Minibinder design against an OmpR/PhoB-type domain-containing protein

This site asks a binder to cover greasy side chains while accommodating polar and charged ones close by. The target, an OmpR/PhoB-type domain-containing protein from Dysgonomonadaceae, presents a helix rich in leucine and aromatic residues beside strands that mix nonpolar groups with histidine, asparagine and arginine.

Target sequence: MLFAYLLTKKYGIRRNTIVRHRNGTWNIGYTFFNPVSGKLRCEEKTVSLPAQQLKIFQWLLEDENHRIEKIVLQETFWAGSFTGYNSMTGSINRLRNYLNEVGCDFTVSTEKGSDWYELVVKEK

Starting binder, 68 residues: SEREARKAALAAEIERLKAEFKATYKRLEEVEASGMSEEEKKKEVDRLVAELWKIIYDLYVAQDEYDN

Structure prediction before any mutation:
């Protein structure tokens, strides 16, 4: 969006704001997300989230604290799977890559020893 | 058709929002150039910037509806 660029350049940044619009779409900073279409848009880029990453991203957004417990996530999508933990980390990495590809200012973070993933503003 | 009528209405709304952005941005520039006190400038600039972001969010939504 050219207007967003213009306003940001002169009057500051809303990169850390998450807004849910009345029609169920979202702005995550300057990135637009339509959960029905699965599309992310930022400036000139558009990325479509596959079904699994779409569901995970919606869950992160809809959660009050924008986070998911790893055990709950694993049981939700990979219950009884021999490779469930590795499948979960792979799926989160793919979501990170889609967010990076579209230029989103947010990423999915976890800390050593943490039991959760969280949607956070990228540092720097 | 109904689909064409909806797209025409959305296109008109998008153009209205663009015009509203331009008018509001012009007002913001006028405030910045005015002889207002720094306190009044900050207050009015903050209000106009918030209004401009609302227009931008409305444009994001309208454009998505037009494209889908």
């Amino acid at each position: 969006m050219l207007f967003a660029y213009l306003l940001t350049k002169k009057y500051g940044i809303r990169r850390n704001t998450i807004v849910r619009h009345r029609n169920g779409t979202w702005n995550i900073g300057y990135t637009f997300f339509n959960p029905v279409s699965g599309k992310l848009r930022c400036e000139e880029k558009t990325v479509s989230l596959p079904a699994q990453q779409l569901k995970i991203f919606q869950w992160l957004l809809e959660d009050e604290n924008h986070r998911i417990e790893k055990i709950v996530l694993q049981e939700t999508f990979w219950a009884g799977s021999f490779t469930g933990y590795n499948s979960m980390t792979g799926s989160i990495n793919r979501l990170r890559n889609y967010l990076n590809e579209v230029g989103c200012d947010f990423t999915v973070s976890t800390e050593k020893g943490s039991d959760w993933y969280e949607l956070v503003v990228k540092e720097k | 058709s109904e689909r064409e009528a909806r797209k025409a209405a959305l296109a008109a709304e998008i153009e209205r929002l663009k015009a509203e952005f331009k008018a509001t941005y012009k007002r913001l520039e006028e405030v910045e150039a005015s002889g207002m006190s720094e306190e009044e400038k900050k207050k009015e600039v903050d209000r106009l910037v918030a209004e401009l972001w609302k227009i931008i969010y409305d444009l994001y939504v309208a454009q998505d509806e037009y494209d889908n």

The binder's first helix meets the target helix between Phe3 and Tyr11. Its second helix touches that same stretch, then crosses the target's strands past His21 and Phe32 to Arg41. All structures and binding outcomes here are computed predictions, not measurements. Each mutant is made from the working design, the best so far, and replaces it only if predicted to bind better.

1. Ile56, in the binder's second helix, rests against target Phe3, Ala4 and Leu7. If the binder undergoes Ile56 to Pro, its complex is predicted to form far less readily. No reliable binding arrangement emerges. Proline lacks the backbone NH that a helix uses for hydrogen bonding, so it probably distorts this segment.

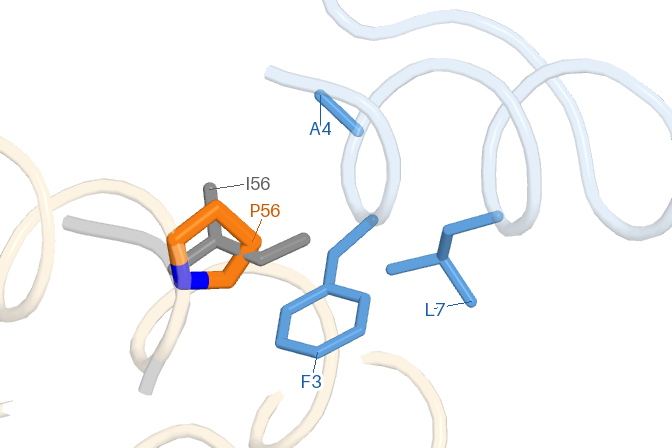
Ile56 to Pro, with the old side chain gray, the new one orange, and target Phe3, Ala4 and Leu7 blue. The close-ups each come from a single predicted structure, whose polar contacts are dashed; some don't hold up in repeat predictions, and the text doesn't count them.

2. Binder Val61, farther along the second helix, touches target His21. After Val61 to Ile, the predicted affinity is higher. Isoleucine meets the same histidine, and its extra carbon may fill the space beside the ring more snugly. Ile61 enters the working design.

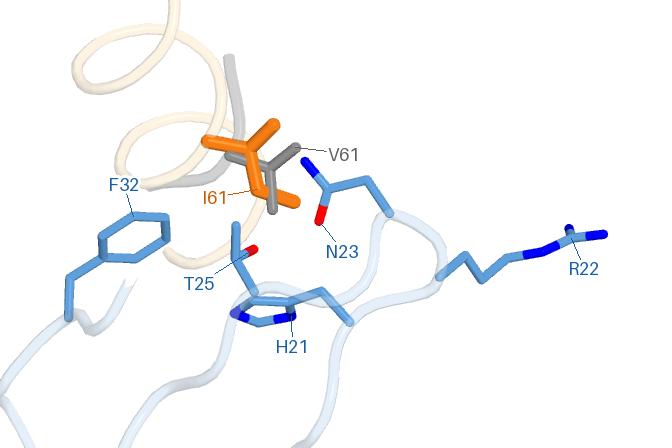
Val61 to Ile, with target His21, Asn23, Thr25 and Phe32.

3. Tyr25 to Phe removes a hydroxyl from a first-helix residue lying against target Leu7. The computed affinity registers as essentially flat, and Tyr25 stays. The new ring touches target Leu6 instead, suggesting that one nonpolar contact replaces another and the hydroxyl adds little here.

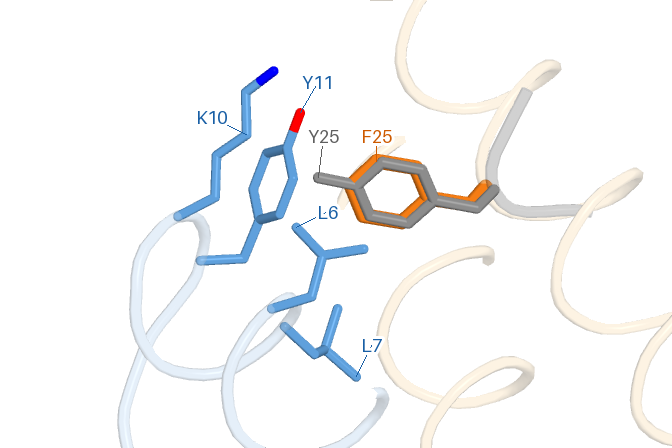
Tyr25 to Phe, with target Leu6, Leu7, Lys10 and Tyr11.

4. Binder Ile56 sits among target Phe3, Ala4 and Leu7. If you change Ile56 to Glu, predicted binding goes down sharply. Glutamate still touches Phe3 and Ala4 and hydrogen-bonds to the Ala4 backbone, but loses Leu7. That bond probably cannot repay the cost of stripping water from a carboxylate in such oily surroundings.

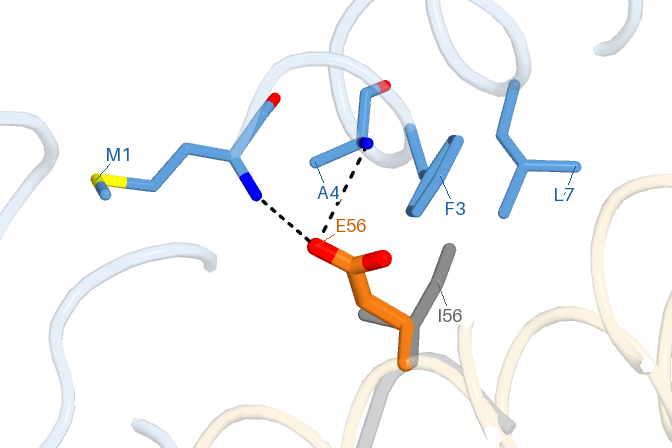
Ile56 to Glu, with target Met1, Phe3, Ala4 and Leu7.

5. Ile56 to Phe puts a ring at the same position, where isoleucine contacts target Phe3, Ala4 and Leu7. The complex is expected to form about as readily, so Ile56 remains. Phenylalanine trades target Phe3 for Tyr30. Binder Tyr60 gains target Arg41 and a bond to the Glu43 backbone but loses Asn27, while binder Trp53 leaves target Ala4. These shifts appear to cancel.

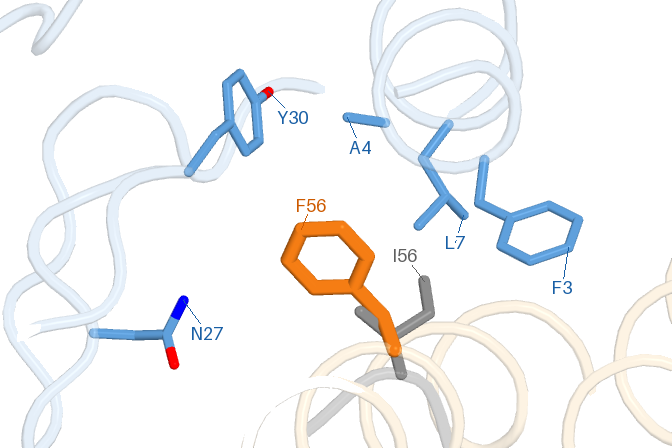
Ile56 to Phe, with target Phe3, Ala4, Leu7 and Tyr30.

6. Leu59, in the binder's second helix, leans on target Phe3. After Leu59 to Asp, the modelled affinity is much lower. The mutant cannot be placed with confidence. A short, charged side chain is likely a poor cover for a phenyl ring, and aspartate also favors helices less than leucine does.

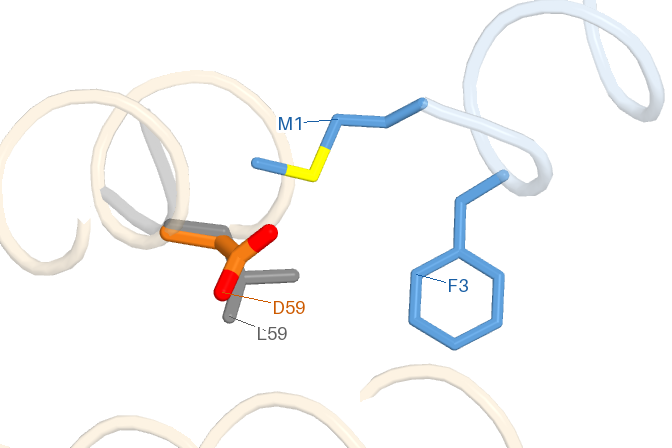
Leu59 to Asp, overlaid on the earlier pose, with target Met1 and Phe3.

7. Ile61 to Leu moves the branch point of the side chain touching target His21. The prediction flags a steep drop in affinity. With no dependable structure for the complex, contacts cannot explain the drop. The two residues are isomers, so shape presumably matters here beyond greasiness alone.

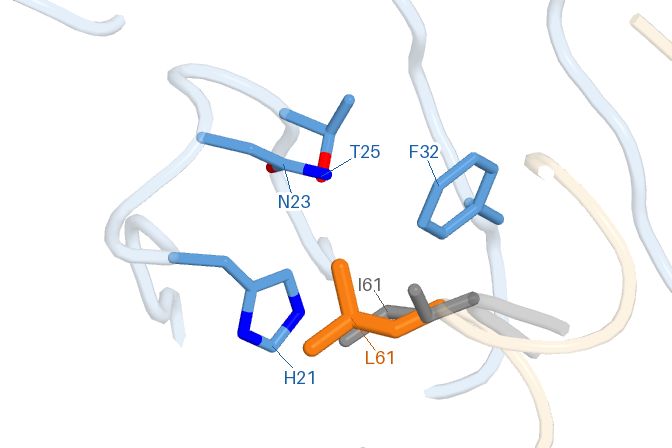
Ile61 to Leu, with target His21, Asn23, Thr25 and Phe32.

8. This mutant combines Ile56 to Lys with Tyr60 to Asn, both in the second helix. The isoleucine touches target Phe3, Ala4 and Leu7, while the tyrosine meets target Met1, Asn27 and Phe32 and hydrogen-bonds to the Tyr30 backbone. If you make both changes, predicted binding goes far down. No convincing complex results. Burying a charge and losing a ring could each hurt, and their effects cannot be separated.

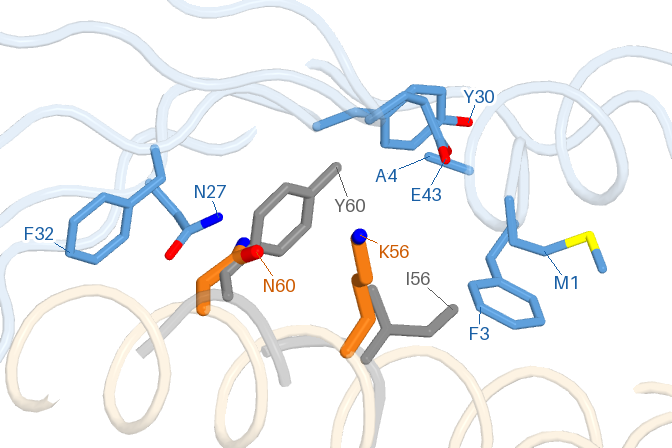
Ile56 to Lys and Tyr60 to Asn, with target Met1, Phe3, Ala4, Asn27, Tyr30 and Phe32.

9. Glu65, near the end of the binder's second helix, only grazes target Asn23. If the binder undergoes Glu65 to Asp, its complex is predicted to form about as readily. The shorter acid has no lasting target contact, which suggests that the original one contributes little. Glu65 is retained.

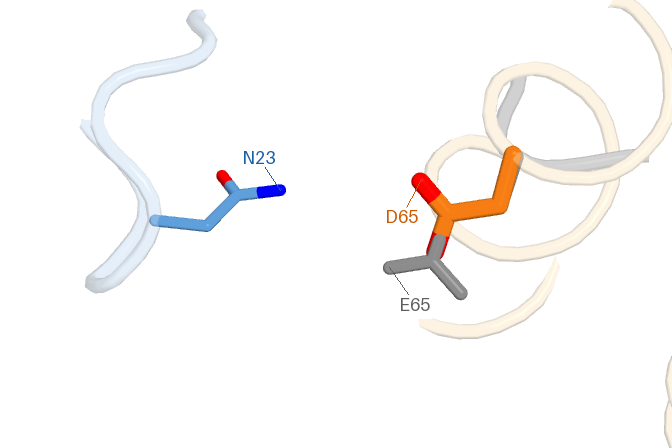
Glu65 to Asp, with target Asn23.

10. In the second helix, binder Leu52 touches target Leu7. Binder Asp64 lies against target Phe32 and Asn34, hydrogen-bonds to the latter and pairs with Arg41. After Leu52 to Asn and Asp64 to Tyr, the computed affinity is far lower. The binder's placement becomes uncertain. Lost nonpolar cover, a lost salt bridge or the added bulk could be responsible.

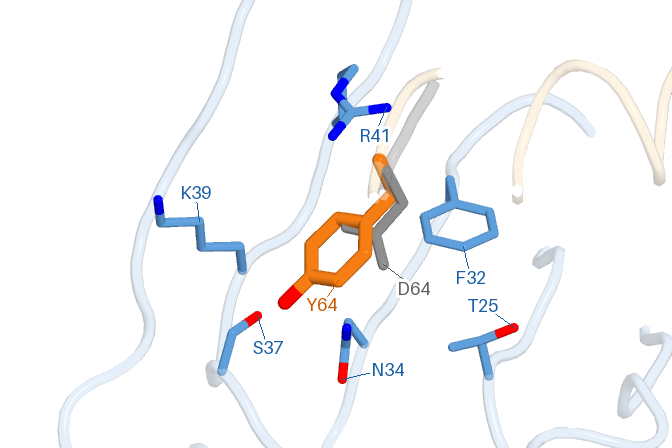
Asp64 to Tyr, overlaid on the earlier pose, with target Phe32, Asn34 and Arg41.

11. Asp67 to Pro replaces the binder's next-to-last residue, which forms a salt bridge with target Arg41. Predicted affinity registers a large fall. No trustworthy bound arrangement is found. Proline removes the charge and may also disturb the end of the helix, so the salt bridge need not be the whole explanation.

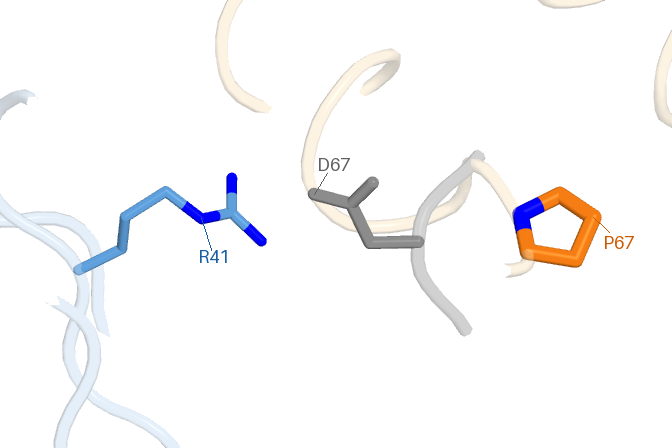
Asp67 to Pro, overlaid on the earlier pose, with target Arg41.

12. Phe21, in the binder's first helix, nestles against target Phe3 and Leu7. If you change Phe21 to Met, modelled binding goes down steeply. The mutant has no well-defined position on the target. Methionine is nonpolar too, but its flexible chain probably cannot replace a broad, rigid ring.

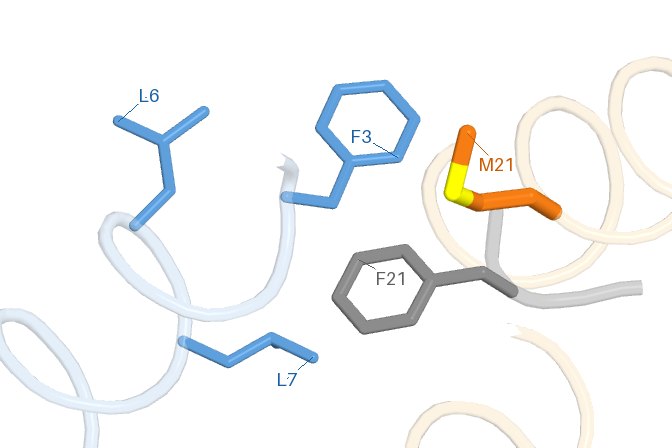
Phe21 to Met, with target Phe3, Leu6 and Leu7.

13. Tyr57 reaches from the binder's second helix to Val19, His21 and Asn27 on the target's strands. With Tyr57 to Thr, the complex is expected to form much less readily. Its geometry is left unresolved. Threonine keeps a hydroxyl but seems too short to span this surface.

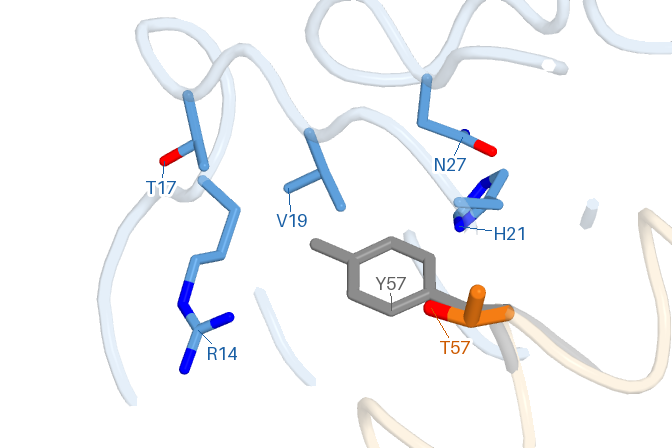
Tyr57 to Thr, overlaid on the earlier pose, with target Val19, His21 and Asn27.

14. Tyr57 to Val replaces the same ring over target Val19, His21 and Asn27. After this change, the predicted affinity is lower. Valine keeps only His21. Binder Trp53 loses target Ala4 and Leu7, and binder Tyr60 loses target Asn27, although binder Val49 gains target Ile13. As with threonine, insufficient reach is the likely problem.

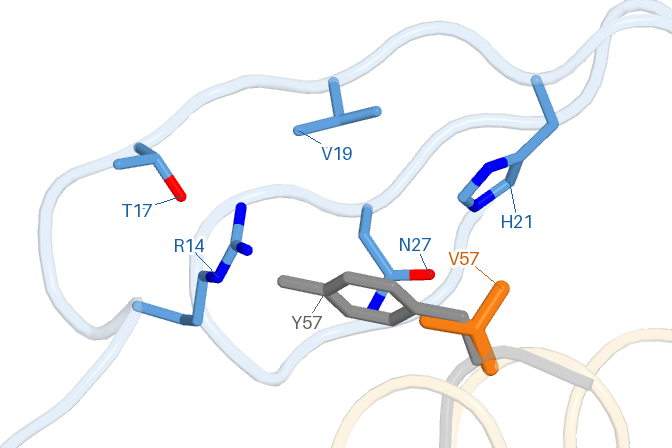
Tyr57 to Val, with target Val19, His21 and Asn27.

15. Glu32 to Val alters a first-helix residue that touches and hydrogen-bonds to target Tyr11. The prediction flags affinity as up, and Val32 joins the working design. Valine stays against Tyr11 without the bond, perhaps covering the ring at a lower cost in shed water. Binder Trp53 and Tyr57 both gain target Arg15, the latter by a hydrogen bond, and binder Val49 moves from target Tyr11 to Ile13. Binder Phe21 and Trp53 lose target Leu7 and Ala4, respectively, so a wider resettling may contribute.

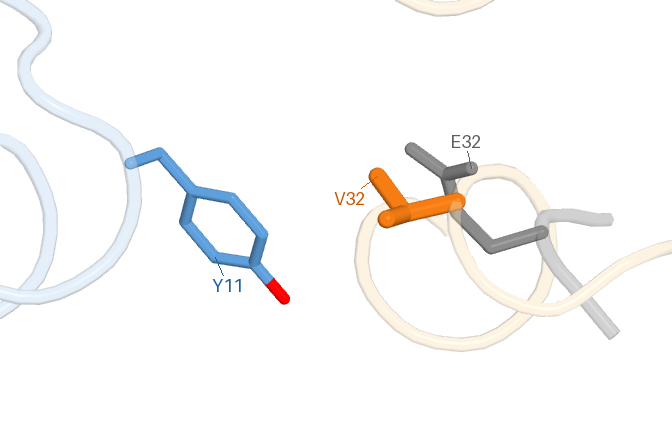
Glu32 to Val, with target Tyr11.

16. Binder Ile61 rests on target His21. If you change Ile61 to Met, expected binding goes down heavily. No clear binding mode survives. Considered with valine and leucine, this suggests a preference for side chains branched at the beta carbon, next to the backbone, as valine and isoleucine are.

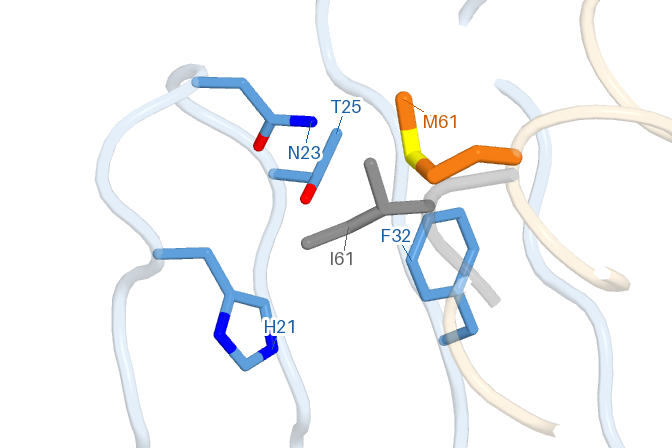
Ile61 to Met, with target His21, Asn23, Thr25 and Phe32.

17. Binder Leu28, in the first helix, touches target Tyr11, and binder Ile56 now touches only target Phe3. If the binder undergoes Leu28 to Pro and Ile56 to Leu, its complex is predicted to form less readily. Proline keeps Tyr11, while the new leucine meets target Ala4 instead of Phe3. Binder Tyr25 and Glu29 gain target Lys10, the Tyr25 backbone bonds to target Tyr11, and binder Tyr60 loses target Arg41. Helix strain from proline is plausible, but neither change is tested alone.

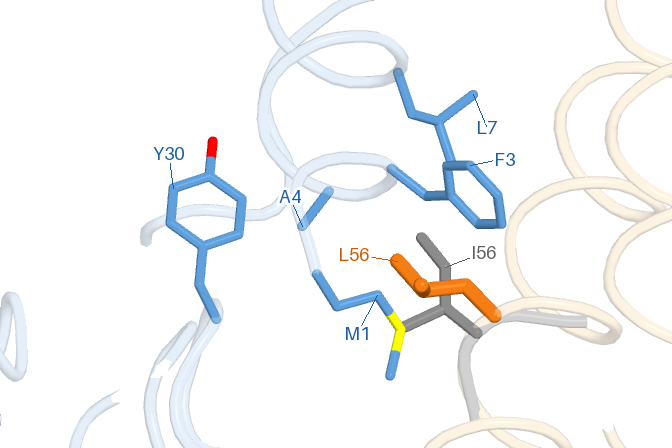
Ile56 to Leu, with target Phe3, Ala4, Leu7 and Tyr30.

18. Binder Glu29, in the first helix, forms a salt bridge with target Lys10, and binder Leu59 contacts target Phe3. After Glu29 to Asp and Leu59 to Phe, the computed affinity is higher, and both are carried forward. Aspartate keeps the bridge and adds a hydrogen bond to target Tyr11. Phenylalanine covers target Met1 as well as Phe3, which binder Tyr60 now also touches. The gain could come from the added bond, the broader packing or both.

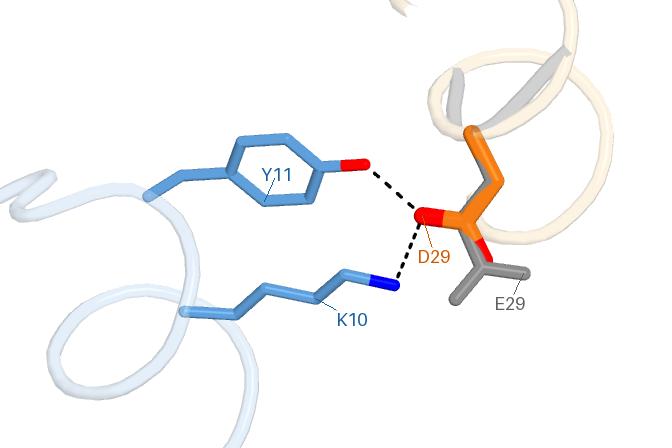
Glu29 to Asp, with target Lys10 and Tyr11.

19. This mutant pairs Tyr60 to Gln with Asp67 to Asn. The tyrosine touches target Phe3, Phe32 and Arg41 and bonds to the Tyr30 and Glu43 backbones, while the aspartate forms a salt bridge with Arg41. Predicted affinity registers as roughly flat, so neither change is kept. Glutamine retains Phe32 and the Tyr30 bond and adds a hydrogen bond to target Asn27, whereas asparagine only brushes Arg41. Binder Trp53 trades target Gly29 for Leu7, binder Ile56 gains target Tyr30, and binder Phe59 loses target Met1. The new contacts may offset the losses.

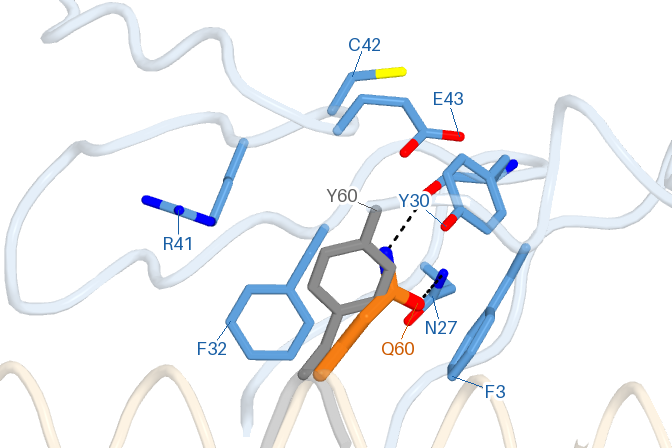
Tyr60 to Gln, with target Phe3, Asn27, Tyr30, Phe32, Arg41 and Glu43.

The best design overall is mutant 18, which carries Glu29 to Asp, Glu32 to Val, Leu59 to Phe and Val61 to Ile. It is predicted to bind far better than the starting binder, and its interface is modelled with confidence.

Final sequence: SEREARKAALAAEIERLKAEFKATYKRLDEVVASGMSEEEKKKEVDRLVAELWKIIYDFYIAQDEYDN

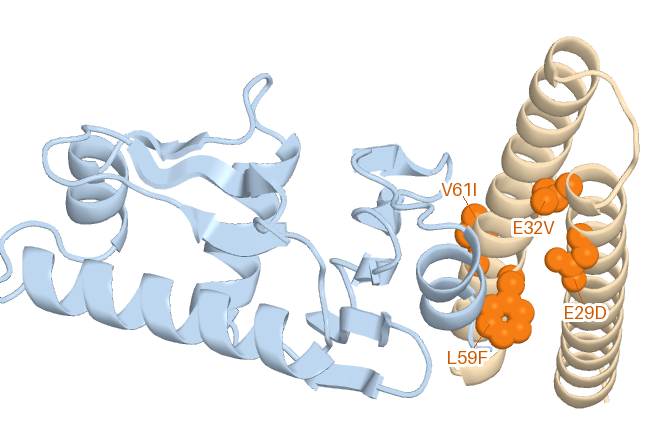
The whole final complex, with the target pale blue, the binder pale orange and side chains that differ from the start as orange spheres.

Along the target helix, the predictions favor nonpolar cover. Around target Phe3, that means an aromatic ring at binder position 21, isoleucine or phenylalanine at 56, and a large hydrophobic residue at 59. Either tyrosine or phenylalanine serves at 25. Target Tyr11 is met by binder Leu28 and Val32, while binder Asp29 bonds to it and pairs with target Lys10. The predicted benefit of Asp29 and Phe59 is known only as a pair.

Over the strands, the predictions favor the reach of binder Tyr57 and a beta-branched residue at 61, preferably isoleucine, against target His21. Binder Tyr60, Asp64 and Asp67 supply polar contacts around target Phe32, Asn34 and Arg41, though Gln60 and Asn67 together do about as well, and position 65 accepts either acid. The changes to avoid are charges at 56 or 59, proline in the helices, short side chains at 57, methionine at 21, and leucine or methionine at 61.